# Fitting a nanobody to a NifU-like protein

How can a binder cover greasy side chains while also satisfying the charges and backbone groups between them? That is the problem at this site, where helices, strands and loops meet on the NIF system FeS cluster assembly NifU N-terminal domain-containing protein from candidate-phyla bacteria. Every structure and outcome here is computed, not measured.

Target: MKKEEIKKFLIKIQKEQHKIIDKFNISIEGSVCDTSSKFKDVISFYILNENGIIKDISGKCGPCDPYAYITINILSKILKGLKLKDIRLDNDEIYKRFVRELGTEMDDDMRFHFETILKIVQEKVTS

Starting nanobody: EVQLVESGGGVVQPGGSLRLSCVASRINFRLPFMAWYRQTPGNQRDWLATIIIGNRTYYADSVKGRFTVSRDNAKNTVYLQMNSLRPEDTALYYCRDLIDDYWGQGTLVTVSS

The two are predicted to dock like this:
């Protein structure tokens, strides 16, 4: 994504008042090493699992590279309501939903963040 | 072209407080993605805090509870309030625009008795 597309997308999602959920029973932490910025981004997800279904989910990052922030926000939106088992097995469906929310195809940096962060969630949910 | 200018650094005793400012000349306030970092000689710049749209904030564990990042939209300024300062907080402090990847020149904070 070009910097202007990033800015437009960030304006769009700011209207979706994002709040870190305070009721959760799964906590996930991992890191993404962004080759373009040489800085490590620590990412976290908080999930309320009820009977194998993601009832609620939110995430945070630090320092919050814009790609990581976008990825966390879109994943939180599209994973909500899914069964935990479907996250592990449905990479192609998750990819399609992600691109639909993004509104454009992923560039290399967005794909790297998407794949890395999704893998962190998948591995922790199955372990 | 965006210019970021930090100010407010100086010499302070341990336990003291300082407020740093970062004034941006051309940043659109509707989309600031701003962070504070610090650097000691010979080391990488360490991330401290980020403030994003909607005034959400994130902090590194090393400064959580002691440092607060905030923004004044009318002044196009981002602040770092530093409390309970320690000698290990001595560093050159930078603000950064995370979207356009601009850095300020830095402001020096020295914490010594």
């Amino acid at each position: 994504m070009k910097k202007e597309e990033i800015k437009k997308f960030l304006i769009k999602i700011q209207k979706e008042q994002h709040k870190i959920i305070d009721k959760f029973n799964i906590s996930i932490e991992g890191s993404v090493c962004d080759t373009s910025s040489k800085f490590k981004d620590v990412i976290s997800f908080y999930i309320l699992n009820e009977n194998g279904i993601i009832k609620d989910i939110s995430g945070k990052c630090g320092p919050c590279d814009p790609y990581a922030y976008i990825t966390i926000n879109i994943l939180s939106k599209i994973l909500k309501g899914l069964k935990l088992k479907d996250i592990r097995l449905d990479n192609d469906e998750i990819y399609k939903r992600f691109v639909r929310e993004l509104g454009t195809e992923m560039d290399d940096d967005m794909r790297f963040h998407f794949e890395t962060i999704l893998k962190i969630v998948q591995e922790k949910v199955t372990s | 072209e965006v210019q970021l200018v930090e100010s407010g650094g100086g010499v302070v005793q341990p336990g003291g407080s300082l407020r740093l400012s970062c004034v941006a000349s051309r940043i659109n306030f509707r989309l600031p993605f701003m962070a504070w970092y610090r650097q000691t000689p010979g080391n990488q710049r360490d991330w401290l805090a980020t403030i994003i749209i909607g005034n959400r904030t994130y902090y590194a564990d090393s400064v959580k509870g002691r440092f607060t990042v905030s923004r004044d939209n009318a002044k196009n300024t981002v602040y770092l309030q530093m409390n309970s300062l320690r000698p290990e907080d001595t560093a050159l402090y930078y603000c950064r625009d995370l979207i356009d990847d601009y850095w300020g020149q830095g402001t020096l904070v020295t914490v010594s008795s």

Numbering is sequential along each chain. Mutated residues belong to the binder, and their contact partners to the target. Each step modifies the template, the best design so far, and is compared with it.

## Step 1

Q: Binder Arg30 grazes target Ile11 and Gln14, Arg96 grazes Ser37 and Phe39, and Asp100 has a salt bridge to Lys7 and a backbone hydrogen bond to Lys3. Verdict on R30Y, R96Y and D100F?

A: Predicted detrimental, with no reliable pose. Phenylalanine cannot keep the salt bridge, which may contribute.

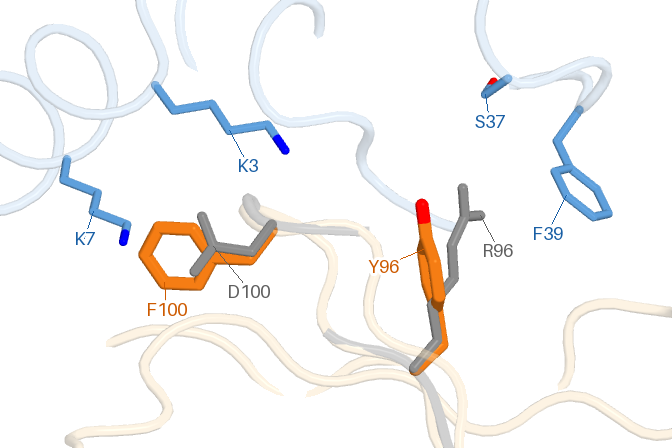
D100F and R96Y, laid onto the template's pose near target Lys3, Lys7, Ser37 and Phe39, with old side chains gray, new ones orange and target residues blue. Each close-up shows one of several predicted models, with close polar atoms joined by dashes; only those that persist from model to model count as bonds in the text.

## Step 2

Q: Leu31 rests against target Lys7, Leu10 and Ile11, Arg96 skims Phe39, and Leu98 skims Pro63, Cys64 and Pro66. What are L31E, R96Q and L98Y likely to do to binding?

A: Diminish it, the prediction says. The pose is uncertain, though a carboxylate beside hydrophobic helix residues could be costly.

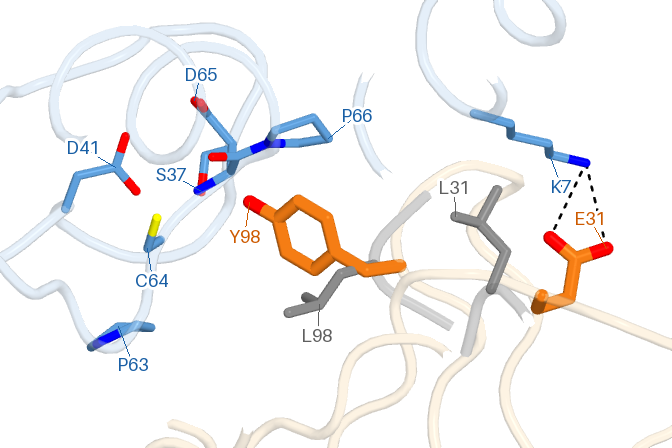
L98Y and L31E, with target Lys7, Pro63, Cys64 and Pro66.

## Step 3

Q: Leu98, in CDR3, only brushes target Pro63, Cys64 and Pro66. Would L98N alone help or hurt?

A: Help greatly, as modelled, and this becomes the template. Asn98 hydrogen-bonds to the Cys64 backbone and lies against Pro66. An amide probably suits this backbone better than a loosely fitting hydrocarbon, even though binder Thr50 loses its hydrogen bond to Pro63.

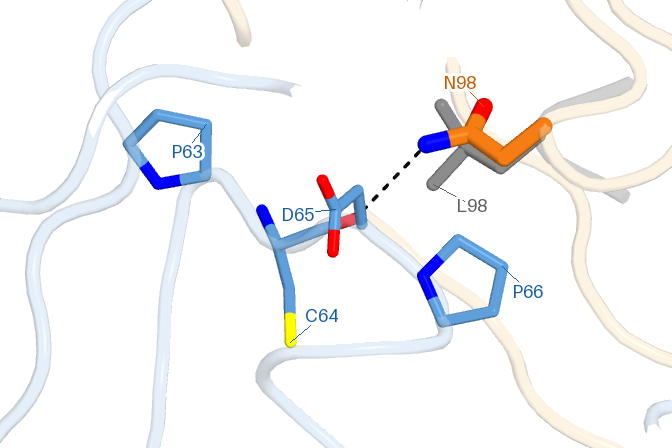
L98N beside target Pro63, Cys64, Asp65 and Pro66.

## Step 4

Q: Asp100, also in CDR3, pairs with target Lys7. Verdict on D100S?

A: Predicted strongly detrimental, and no dependable complex emerges. Serine is short and uncharged, so this lone mutation suggests that the salt bridge helps anchor the binder.

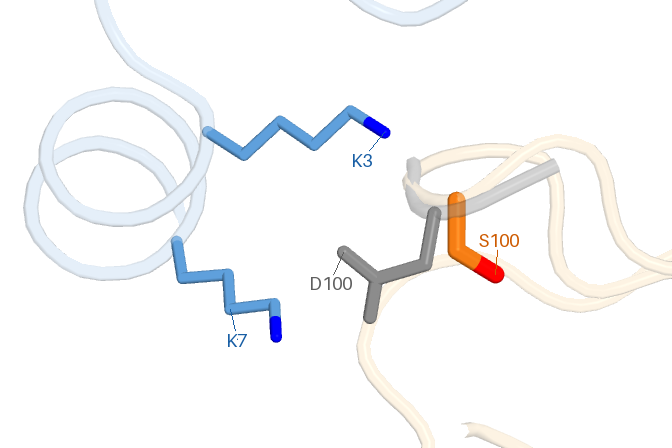
D100S, laid onto the template's pose near target Lys3 and Lys7.

## Step 5

Q: Pro32 touches target Lys7 and Leu10, Arg56 hydrogen-bonds to His18, and Asn98 to the Cys64 backbone. What are P32L, R56N and N98H likely to do?

A: Enhance predicted binding, so all three join the template. Leu32 touches Lys7, Asn56 stays against His18 and hydrogen-bonds to Tyr69, and His98 meets Phe39, Asp65 and Pro66. The histidine ring may make up for the lost backbone bond, but the contributions cannot be separated.

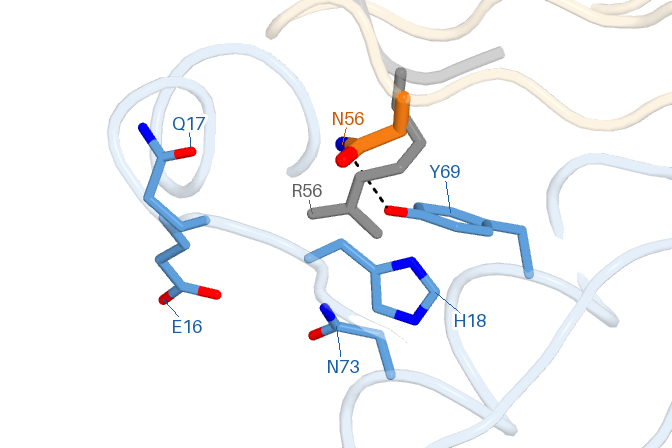
R56N near target Gln17, His18 and Tyr69.

## Step 6

Q: Ile52 leans on target Tyr69, Ile99 contacts Lys3, Ile6 and Lys7, and Asp100 pairs with Lys7. Would I52D, I99M and D100W help or hurt?

A: Hurt badly, by prediction, leaving the pose unresolved. Losing Asp100 may be explanation enough, as in step 4.

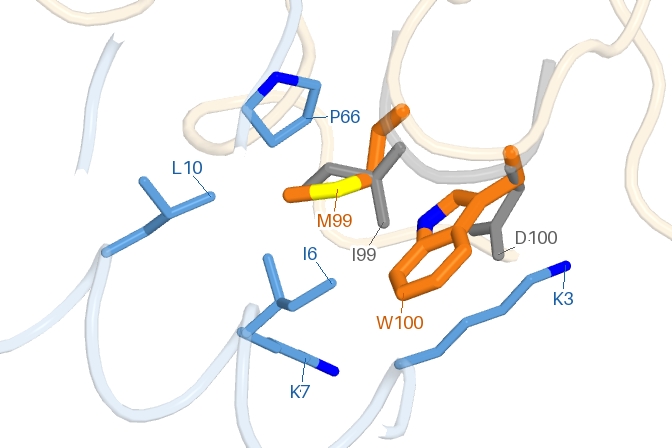
I99M and D100W near target Lys3, Ile6 and Lys7.

## Step 7

Q: Phe33, in CDR1, spans target Leu10, Cys64, Asp65, Pro66 and Tyr69. Ile52 also meets Tyr69, and Ile99 lies along the Lys7 helix. Verdict on F33W, I52L and I99L?

A: Predicted strongly detrimental. There is no trustworthy pose to explain why, but all three remain hydrophobic, which suggests that size or shape matters.

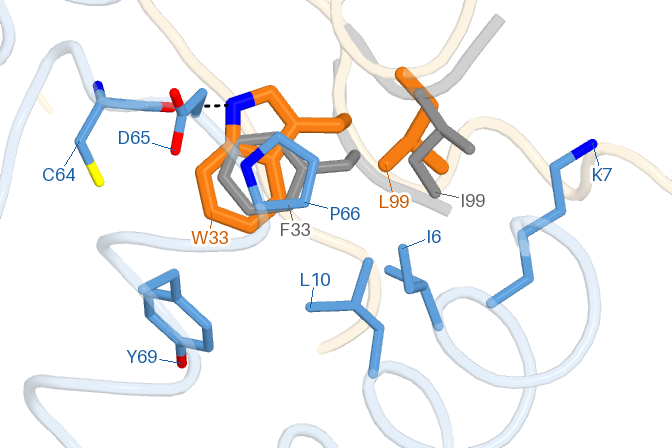
F33W and I99L, with target Ile6, Lys7, Leu10, Pro66 and Tyr69.

## Step 8

Q: Phe33 sits among target Leu10, Pro66 and Tyr69. Tyr58 touches Lys60, Cys61 and Tyr69, while His98 meets Phe39, Asp65 and Pro66. What are F33W, Y58F and H98L likely to do?

A: Sharply diminish modelled binding. Trp33 gains a hydrogen bond to the Cys64 backbone, but the binder shifts: Phe58 now meets Cys61, Gly62 and Pro63, and Leu98 keeps only Phe39. The bulkier indole or the missing histidine may unseat it.

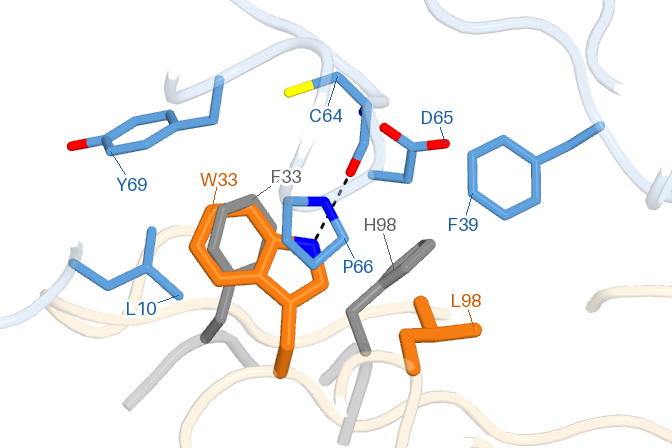
F33W and H98L, with target Leu10, Phe39, Cys64 and Pro66.

## Step 9

Q: Arg30 contacts target Ile11, Leu32 contacts Lys7, and Ile52 contacts Tyr69. Would R30I, L32I and I52D help or hurt?

A: Hurt considerably in the prediction, which finds no convincing placement. One possible cause is the cost of stripping water from an aspartate beside the Tyr69 ring.

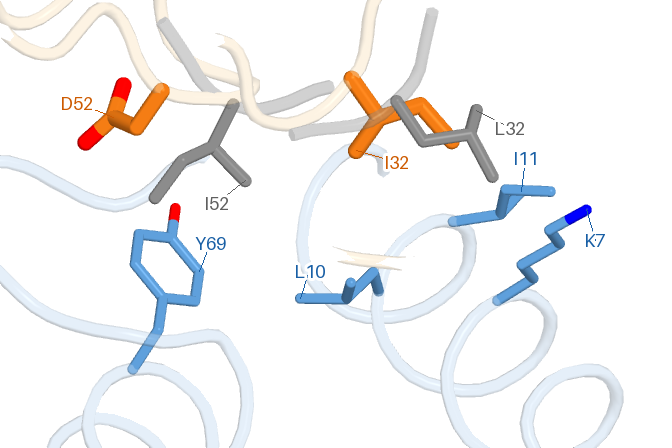
L32I and I52D, with target Lys7, Leu10, Ile11 and Tyr69.

## Step 10

Q: In CDR2, Ile53 touches target Leu10 and Gln14, and Tyr58 touches Lys60, Cys61 and Tyr69. Verdict on I53V and Y58F?

A: Predicted roughly neutral, so the template stays. Both keep their partners and Phe58 adds His18, suggesting that the deleted methyl and hydroxyl matter little here.

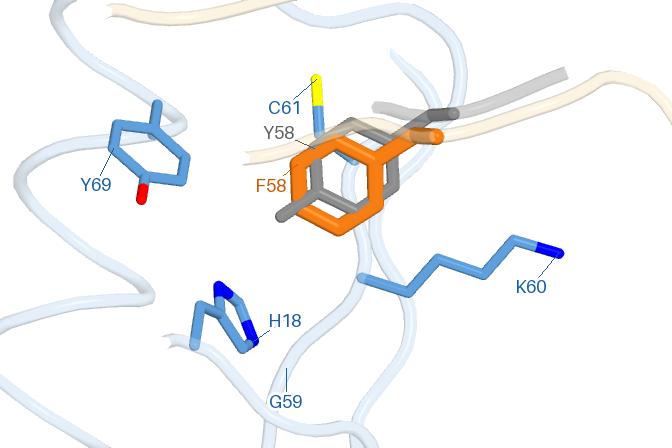
Y58F near target His18, Lys60, Cys61 and Tyr69.

## Step 11

Q: Ile53 still meets target Leu10 and Gln14, and Ile99 meets Lys3, Ile6 and Lys7. What are I53V and I99V likely to do?

A: Enhance computed binding, and both enter the template. Val53 keeps its partners, and Val99 keeps Ile6 and Lys7. Elsewhere, binder Asn56 gains a hydrogen bond to the His18 backbone and Arg96 reaches Phe39. Smaller branched side chains may let the surfaces settle together.

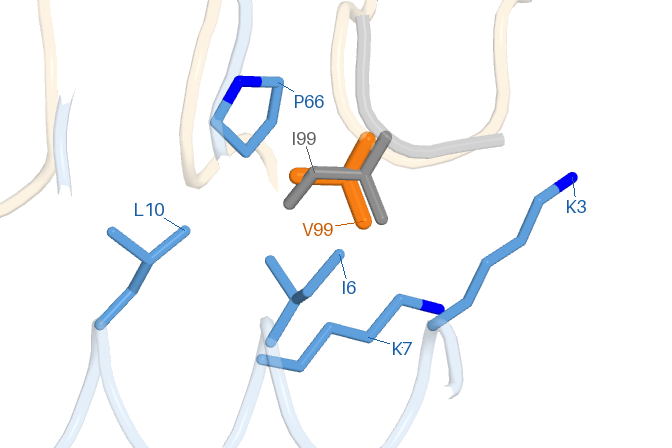
I99V near target Lys3, Ile6 and Lys7.

## Step 12

Q: Leu32 now lies against target Lys7 and Ile11, and Val53 against Leu10 and Gln14. Would L32V and V53M help or hurt?

A: Hurt a great deal, as modelled. Val32 trades Ile11 for Leu10, Met53 does the reverse, and the contacts just gained by binder Asn56 and Arg96 disappear. Redistributing bulk along the helix may disturb the wider fit.

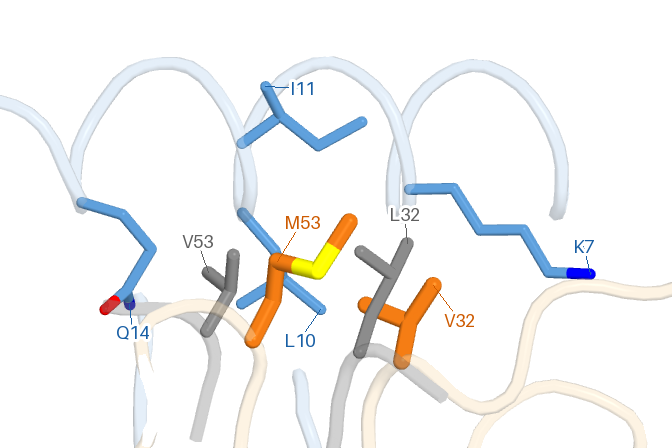
L32V and V53M beside target Lys7, Leu10, Ile11 and Gln14.

## Step 13

Q: Leu32 touches target Lys7 and Ile11, Ile52 touches Tyr69, and Asp100 pairs with Lys7. Verdict on L32R, I52L and D100Y?

A: Predicted strongly detrimental, without a credible pose. Adding a positive charge near Lys7 while removing its negative partner is a plausible cause.

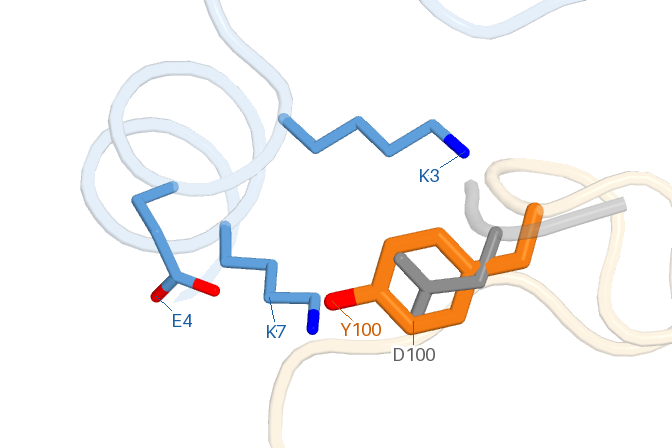
D100Y, laid onto the template's pose near target Lys3, Glu4 and Lys7.

## Step 14

Q: Phe33 reaches from target Leu10 to Cys64, Asp65, Pro66 and Tyr69. Gly54 hardly meets Gln14, and Tyr58 touches Lys60, Cys61 and Tyr69. Would F33V, G54D and Y58F help or hurt?

A: Help, by prediction, giving a new template. Val33 keeps only Leu10, and Phe58 meets Lys60, Cys64 and Tyr69. Asp54 nestles against Gln14, Gln17 and Tyr69, hydrogen-bonding to Tyr69, to the His18 backbone and, through its own backbone, to Gln17. This network may outweigh the lost ring contacts, although G54D is not tested alone.

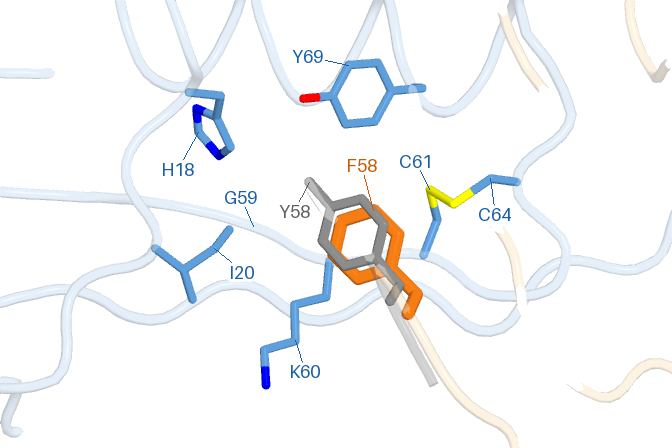
Y58F with target His18, Lys60, Cys64 and Tyr69.

## Step 15

Q: Arg30 contacts target Ile11, Leu32 contacts Lys7 and Leu10, and Ile52 contacts Cys64 and Tyr69. What are R30Q, L32V and I52T likely to do?

A: Greatly diminish predicted binding. The binder moves, Gln30 only grazes Gln14, Val32 has no lasting partner, and Thr52 keeps just Tyr69. The shorter side chains probably offer too little hydrophobic surface.

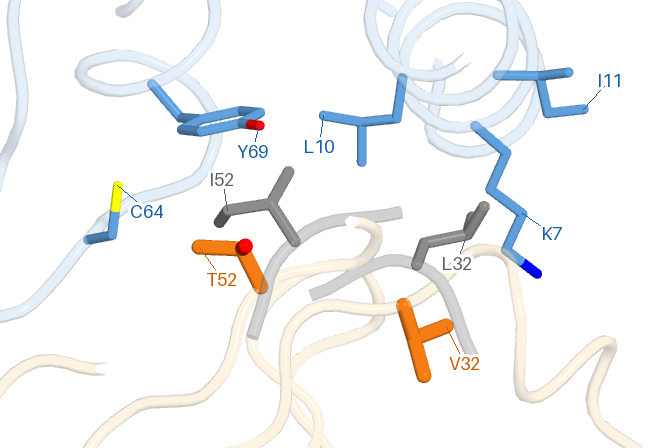
I52T and L32V, with target Lys7, Leu10, Cys64 and Tyr69.

## Step 16

Q: Asp54 hydrogen-bonds to target Gln17, His18 and Tyr69, and Arg96 rests on Phe39. His98 touches Phe39, Pro63 and Pro66 and now hydrogen-bonds to the Cys64 backbone. Verdict on D54T, R96F and H98Y?

A: Predicted strongly detrimental, with no reliable complex to inspect. Disturbing two hydrogen-bonding sites at once may be responsible.

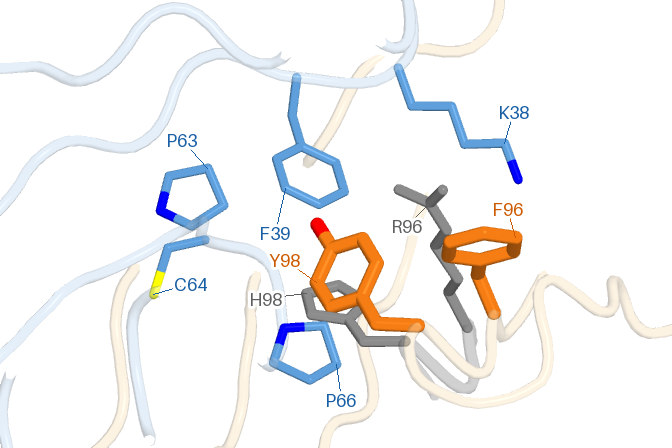
H98Y and R96F near target Phe39, Pro63, Cys64 and Pro66.

## What the predictions favor

The best design is the template from step 14, which has a confidently modelled interface and is predicted to bind far better than the start. It carries P32L, F33V, I53V, G54D, R56N, Y58F, L98H and I99V.

Final nanobody: EVQLVESGGGVVQPGGSLRLSCVASRINFRLLVMAWYRQTPGNQRDWLATIIVDNNTFYADSVKGRFTVSRDNAKNTVYLQMNSLRPEDTALYYCRDHVDDYWGQGTLVTVSS

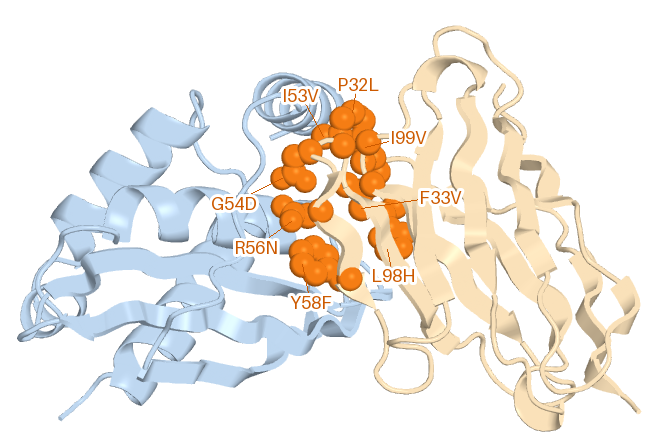
The final complex, with the target pale blue, the binder pale orange and side chains that differ from the start as orange spheres.

Along the target's Lys7 helix, the predictions favor closely sized aliphatic side chains: leucine at binder position 32 and valines at 33, 53 and 99. Binder Ile52 and Phe58 cover target Tyr69, while framework Trp47 covers Gly62 and Pro63.

Polar groups are favored where they have partners. Single mutations support an aspartate at binder position 100 for target Lys7, and a hydrogen-bonding side chain at 98 for the Cys64 backbone. Combined mutations support binder Asp54 and Asn56 beside target His18 and Tyr69.

The predictions argue most directly against removing the charge of Asp100. Variants that replace binder Ile52 or Leu32, or put tryptophan at 33, also fare consistently worse, though always alongside other mutations.